The starting design is an antibody Fv modelled against a DUF7700 domain-containing protein from a Poribacteria bacterium.

Target: MANQKHDLVEYPIQDNVRLEAYWRDDAGGRGPAASLYVYDDEIMRFDCFGSDNGHCHFNLRQTRGRRWMYPEGSFQDHIQQSLFDLRTNLNFCLQTHQDERVQEVQIERESLEQAAQQVEAHLLVLADKLQHDIT

Starting design: VH: EVQLVESGGGLVQPGGSLRLSCAASGFTFSDYDMVWVRQAPGKGLEWVAFINKDGDNKYYADTMKGRFTISRDNSKNTLYLQMNSLRAEDTAVYYCTREDDRNNSLDVWGQGTLVTVSS VL: DIQMTQSPSSLSASVGDRVTITCSASSSIIFLYWYQQKPGKSPKPWIYRATYLQSGVPSRFSGSGSGTDFTLTISSLQPEDFATYYCQHAFGLTDTFGQGTKVEIK

H: and L: mark the binder's heavy and light chains, each numbered sequentially; unprefixed residues are the target's. The heavy chain lies mainly along the target loop from R64 to P71, while the light chain covers the aromatic residues F58, W68 and F92. Nothing here has been made or tested: structures and binding effects are all predictions. Each round mutates the template, meaning the best design so far.

## Round 1: H:D56S/L:I30T

H:D56 grazes R64, and L:I30 packs against F58, N89 and F92. Would H:D56S/L:I30T change predicted binding? Yes, it weakens it. No reliable pose emerges, and the lost charge cannot be separated from the lost hydrophobic bulk.

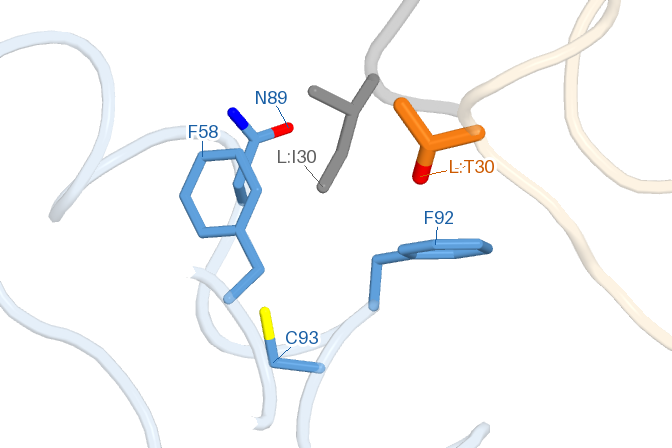
L:I30T near F58, N89 and F92, with the old side chain gray, the new one orange and target residues blue. Only one of the repeated predictions is pictured each time, with dashes for its possible hydrogen bonds; only those that persist from model to model count as bonds in the text.

## Round 2: H:N104Q/L:I30V/L:H89I

H:N104 rests on R66 and W68, hydrogen-bonding to the latter; L:I30 and L:H89 both meet F92. Is H:N104Q/L:I30V/L:H89I predicted to bind more tightly or more loosely than the template? More loosely. With three contacts altered and the pose uncertain, no single mutation takes the blame.

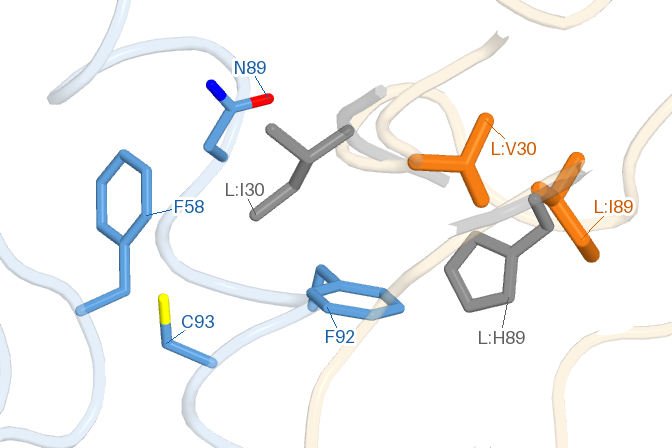
L:I30V/L:H89I near F58, N89 and F92, overlaid on the template's pose.

## Round 3: L:F31I

L:F31, in CDR-L1, lies against F58 and W68. Does L:F31I do anything to computed binding? Yes, it weakens it. The pose is unresolved, but isoleucine probably cannot replace a flat ring against two aromatic neighbors.

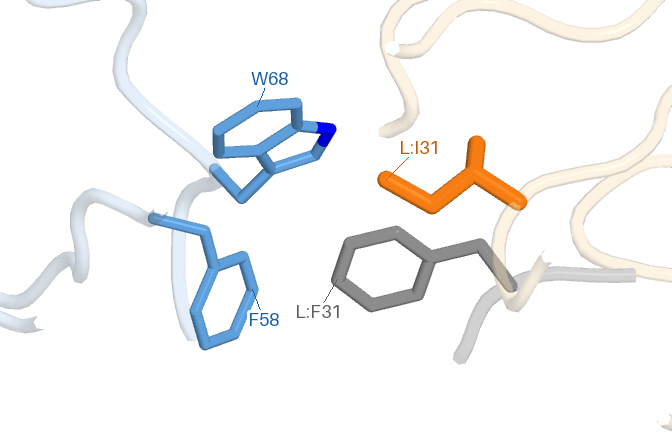
L:F31I beside F58 and W68.

## Round 4: H:N104I/L:H89Y/L:L93N

H:N104 contacts R66 and W68, L:H89 meets F92, and L:L93 brushes Q62 and T96. Should we expect H:N104I/L:H89Y/L:L93N to boost binding? No, expect a decline. The variant has no dependable pose. Losing the hydrogen-bonding amide at H:104 is one possible cause among several.

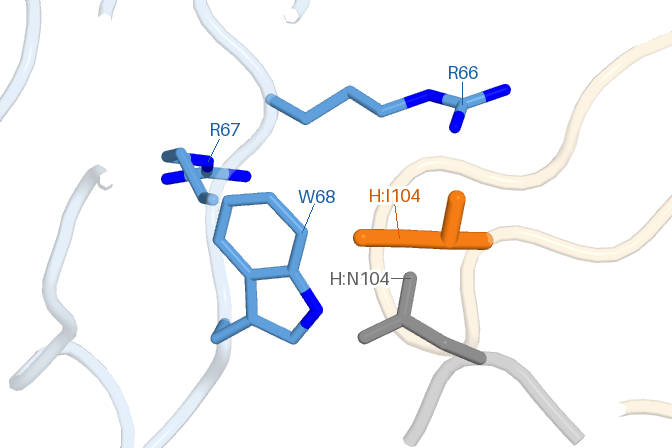
H:N104I beside R66, R67 and W68.

## Round 5: H:N52E/H:R102T

H:N52 has no steady contact, while H:R102 packs on M69 and hydrogen-bonds to the backbones of D52 and M69. Does H:N52E/H:R102T weaken or strengthen the modelled association? It weakens it greatly, leaving no clear pose. Threonine may lack arginine's reach, though the added glutamate could also hurt.

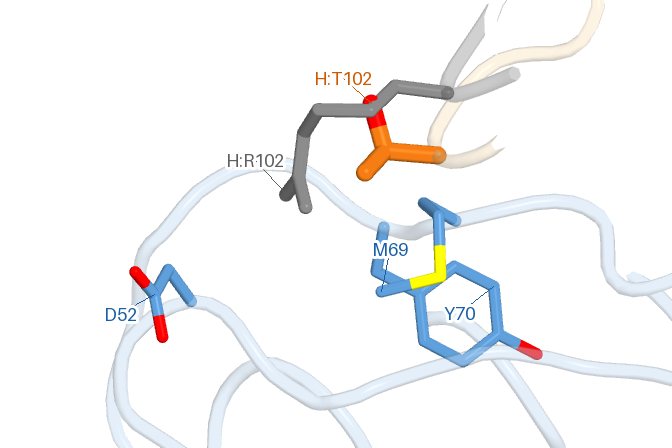
H:R102T near D52, M69 and Y70.

## Round 6: H:E99Q/L:F91R/L:G92Q

H:E99 forms a salt bridge with R66, which L:G92 skims, and L:F91 nestles among F58, W68 and F92. Would H:E99Q/L:F91R/L:G92Q alter predicted binding? Yes, it becomes far weaker. The pose is uncertain, but burying arginine's charge in this hydrophobic pocket is a plausible cost.

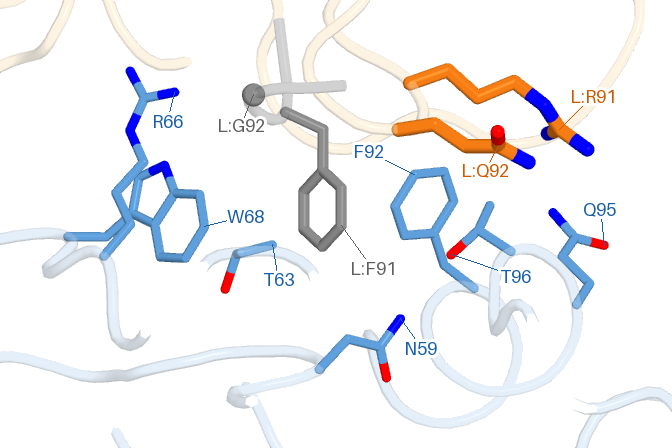
L:F91R/L:G92Q near R66, W68 and F92, overlaid on the template's pose.

## Round 7: H:E99Q

H:E99, in CDR-H3, pairs with R66. Is H:E99Q alone a tighter or looser binder in the model? Neither; it roughly matches the template, which stays. Glutamine hydrogen-bonds to R66, and H:N104 trades its bond to W68 for one to the R67 backbone. A neutral partner apparently suffices, which points to the light-chain mutations in round 6.

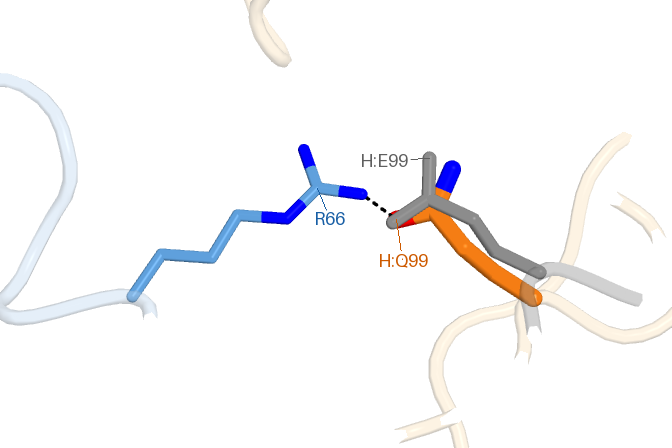
H:E99Q beside R66.

## Round 8: L:S27E/L:F91A

L:S27 makes no lasting contact; L:F91 sits among F58, W68 and F92. Does L:S27E/L:F91A affect computed binding at all? Yes, it weakens it, and no pose is convincing. Alanine probably leaves the pocket underfilled, although its effect is not isolated.

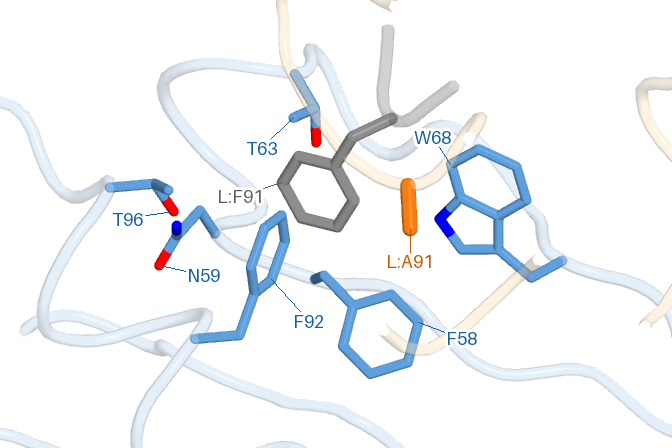
L:F91A among F58, W68 and F92.

## Round 9: L:R49W

L:R49, in CDR-L2, leans on W68 and hydrogen-bonds to the M69 backbone. Should we expect a boost from L:R49W? No, binding is predicted to decline. There is no trustworthy pose, but a rigid ring may be unable to combine packing and polar reach as arginine does.

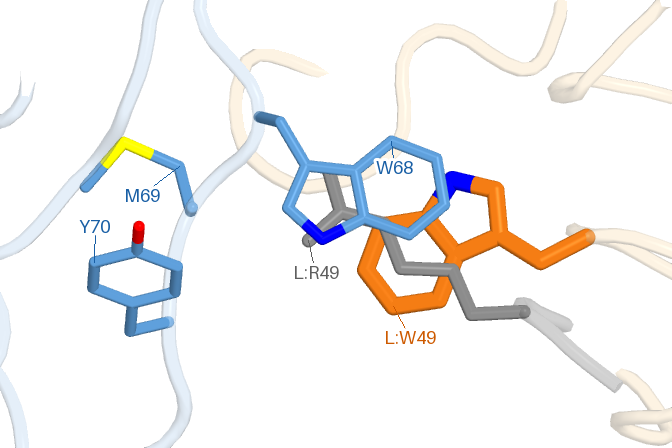
L:R49W near W68, M69 and Y70.

## Round 10: L:I30T/L:G92V/L:T94S

L:I30 contacts F58, N89 and F92, L:G92 grazes R66, and L:T94 has no steady partner. Does L:I30T/L:G92V/L:T94S weaken or strengthen the predicted association? It strengthens it, and the variant becomes the template.

L:T30 packs against the helical residues F84 and T88 and hydrogen-bonds to D85 and N89. L:V92 lightly touches several residues, including the three aromatics, and L:S94 meets F92. H:F50 gains contact with R66, and H:N104 switches its bond from W68 to the R67 backbone. Threonine seems to suit the partly polar helix, but it also appeared in round 1's loss, so credit belongs to the combination.

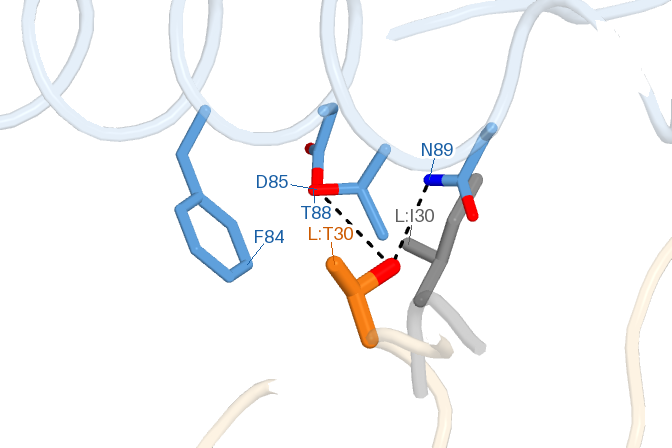
L:I30T near F84, D85, T88 and N89, with the starting binder overlaid on the variant's pose.

## Round 11: L:F91L

L:F91 now contacts F58, N89, F92 and C93. Would L:F91L make the modelled binding any different? Yes, weaker. Leucine keeps F58 and F92 and gains W68, but loses N89 and C93. In this template, the smaller side chain may fill the pocket less fully.

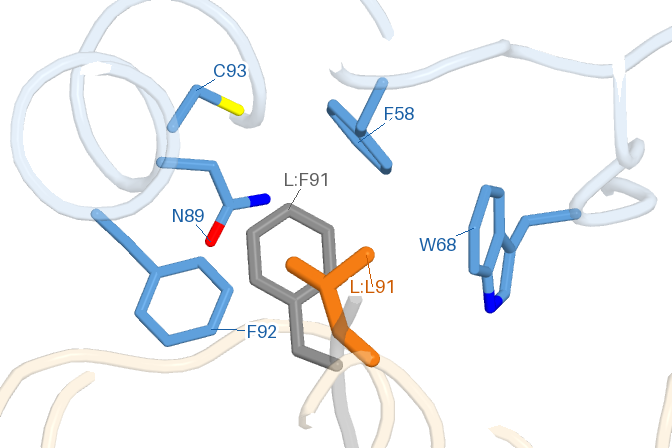
L:F91L among F58, W68, N89, F92 and C93.

## Round 12: H:F50Y/H:N104W

H:F50 packs on R66; H:N104 touches W68 and bonds to the R67 backbone. Is H:F50Y/H:N104W predicted to be tighter or looser than the template? Looser. Tryptophan keeps both contacts and adds R66, but tyrosine only grazes R66 and L:L93 leaves T96. Two larger side chains may crowd this loop.

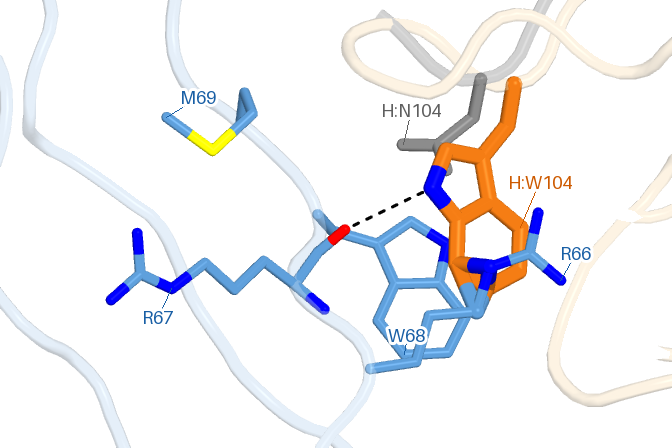
H:N104W beside R66, R67, W68 and M69.

## Round 13: L:F91Y

L:F91 packs against F58, N89, F92 and C93. Does L:F91Y do anything to predicted binding? Yes, it weakens it sharply. Tyrosine hydrogen-bonds to N59 and contacts T63, W68 and F92, abandoning F58, N89 and C93. The heavy chain loses contacts with Q62, R66 and R67. The hydroxyl probably draws the ring out of place and shifts the interface.

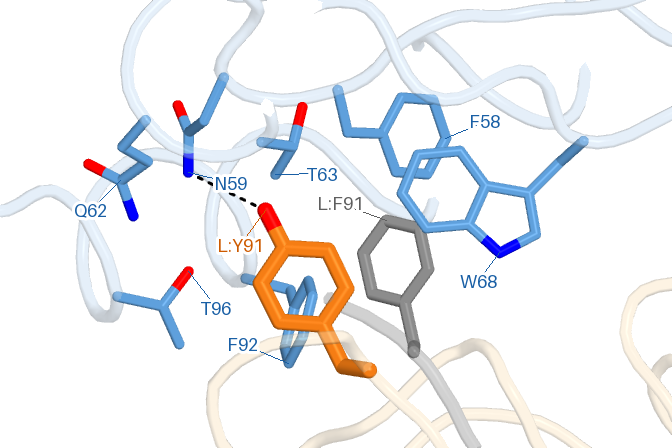
L:F91Y near F58, N59, T63, W68 and F92.

## Round 14: H:D100S/L:L93E

H:D100 has no steady target contact, and L:L93 rests on T96. Should we expect H:D100S/L:L93E to boost binding? Yes, a large boost is predicted, and both mutations enter the template.

H:S100 still has no stable partner, and L:E93 still rests on T96. Elsewhere, H:N104 adds a bond to the M69 backbone, L:Y48 reaches P71 and L:V92 settles on W68, while H:N57, H:Y59 and H:R102 each lose a contact. The mutated residues' own contacts do not explain the gain; the loops may be seated differently.

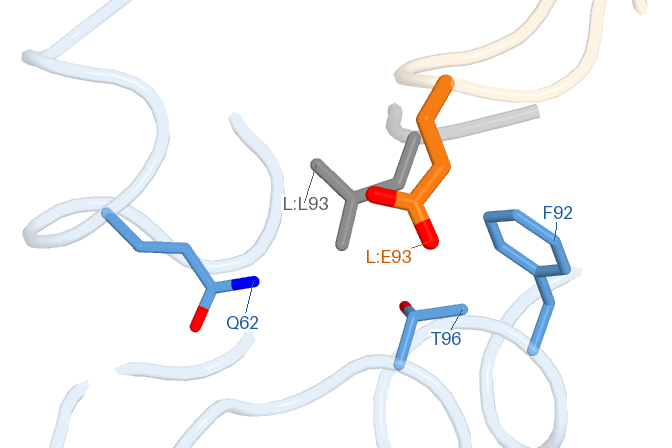
L:L93E near Q62, F92 and T96.

## Round 15: H:N104S

H:N104 bonds to the backbones of R67 and M69 and packs on W68. Does H:N104S weaken or strengthen the computed association? It weakens it greatly. Serine only brushes R66, R67 and W68, and L:F91 loses W68. Asparagine's amide can both donate and accept hydrogen bonds, and serine is probably too short to bridge the same backbone groups.

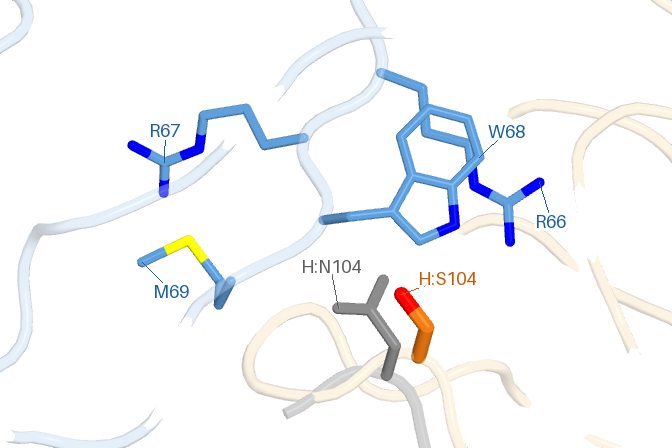
H:N104S beside R66, R67, W68 and M69.

## Round 16: L:S94T

L:S94 contacts F92. Would restoring threonine with L:S94T change predicted binding? Essentially no, so serine stays. Threonine also meets F92, while L:F91 loses C93. Either small side chain seems to fit, suggesting that L:T94S was not the main source of round 10's gain.

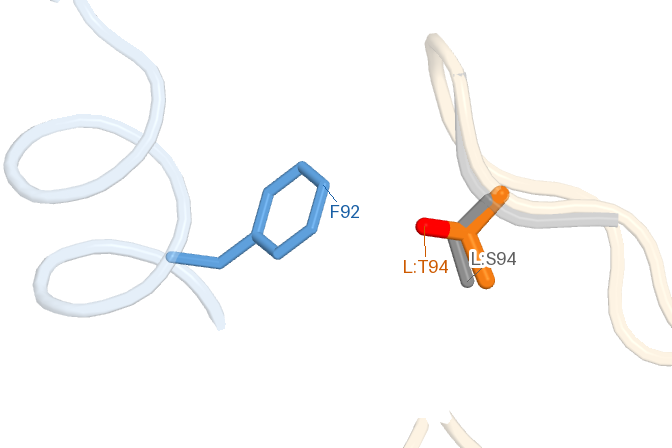
L:S94T beside F92.

## Round 17: L:F91L

In the present template, L:F91 contacts F58, W68, N89, F92 and C93. Is L:F91L a tighter or looser binder in the model here? Tighter, and it is kept. Leucine gives up only C93, while L:T30 gains packing on D85 and L:V92 on F58. The same mutation lost in round 11, before H:D100S/L:L93E. That pair may have reseated the binder so that a smaller hydrophobic side chain fits better.

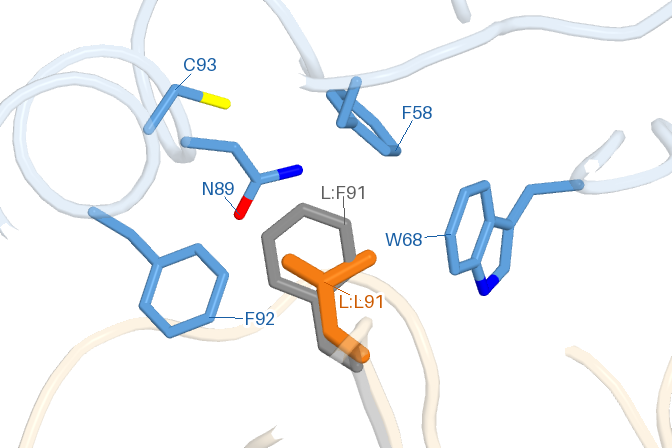
L:F91L among F58, W68, N89, F92 and C93.

## What the predictions favor

The best design overall carries H:D100S/L:I30T/L:F91L/L:G92V/L:L93E/L:T94S. It is predicted to bind far better than the start, with a confidently modelled interface.

Final design: VH: EVQLVESGGGLVQPGGSLRLSCAASGFTFSDYDMVWVRQAPGKGLEWVAFINKDGDNKYYADTMKGRFTISRDNSKNTLYLQMNSLRAEDTAVYYCTRESDRNNSLDVWGQGTLVTVSS VL: DIQMTQSPSSLSASVGDRVTITCSASSSITFLYWYQQKPGKSPKPWIYRATYLQSGVPSRFSGSGSGTDFTLTISSLQPEDFATYYCQHALVESDTFGQGTKVEIK

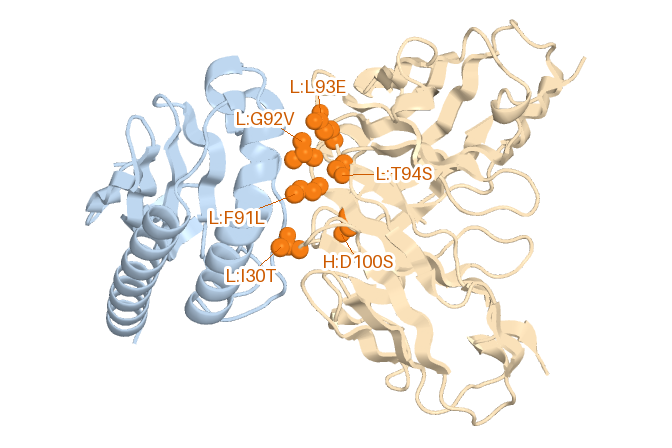
The final complex, with the target pale blue, the binder pale orange and side chains that differ from the start as orange spheres.

The predictions favor hydrophobic cover for F58, W68 and F92: a phenylalanine at L:31, valine at L:92, and leucine or phenylalanine at L:91, depending on the surrounding sequence. Alongside, threonine at L:30 supplies hydrogen bonds to D85 and N89, and arginine at L:49 forms a salt bridge with D85 while packing on Y70 and P71.

The target loop calls for polar partners. Asparagine at H:104 holds the R67 and M69 backbone, H:D56 pairs with R64, and H:D33 and H:E99 pair with R66, though glutamine at H:99 served about as well in the starting design. H:S100 and L:E93 are favored together, and L:94 accepts serine or threonine.

The predictions argue against tyrosine at L:91, isoleucine at L:31, tryptophan at L:49 and serine at H:104. Arginine or alanine at L:91 and other replacements at H:104 also look unpromising, though they were tried only alongside other mutations.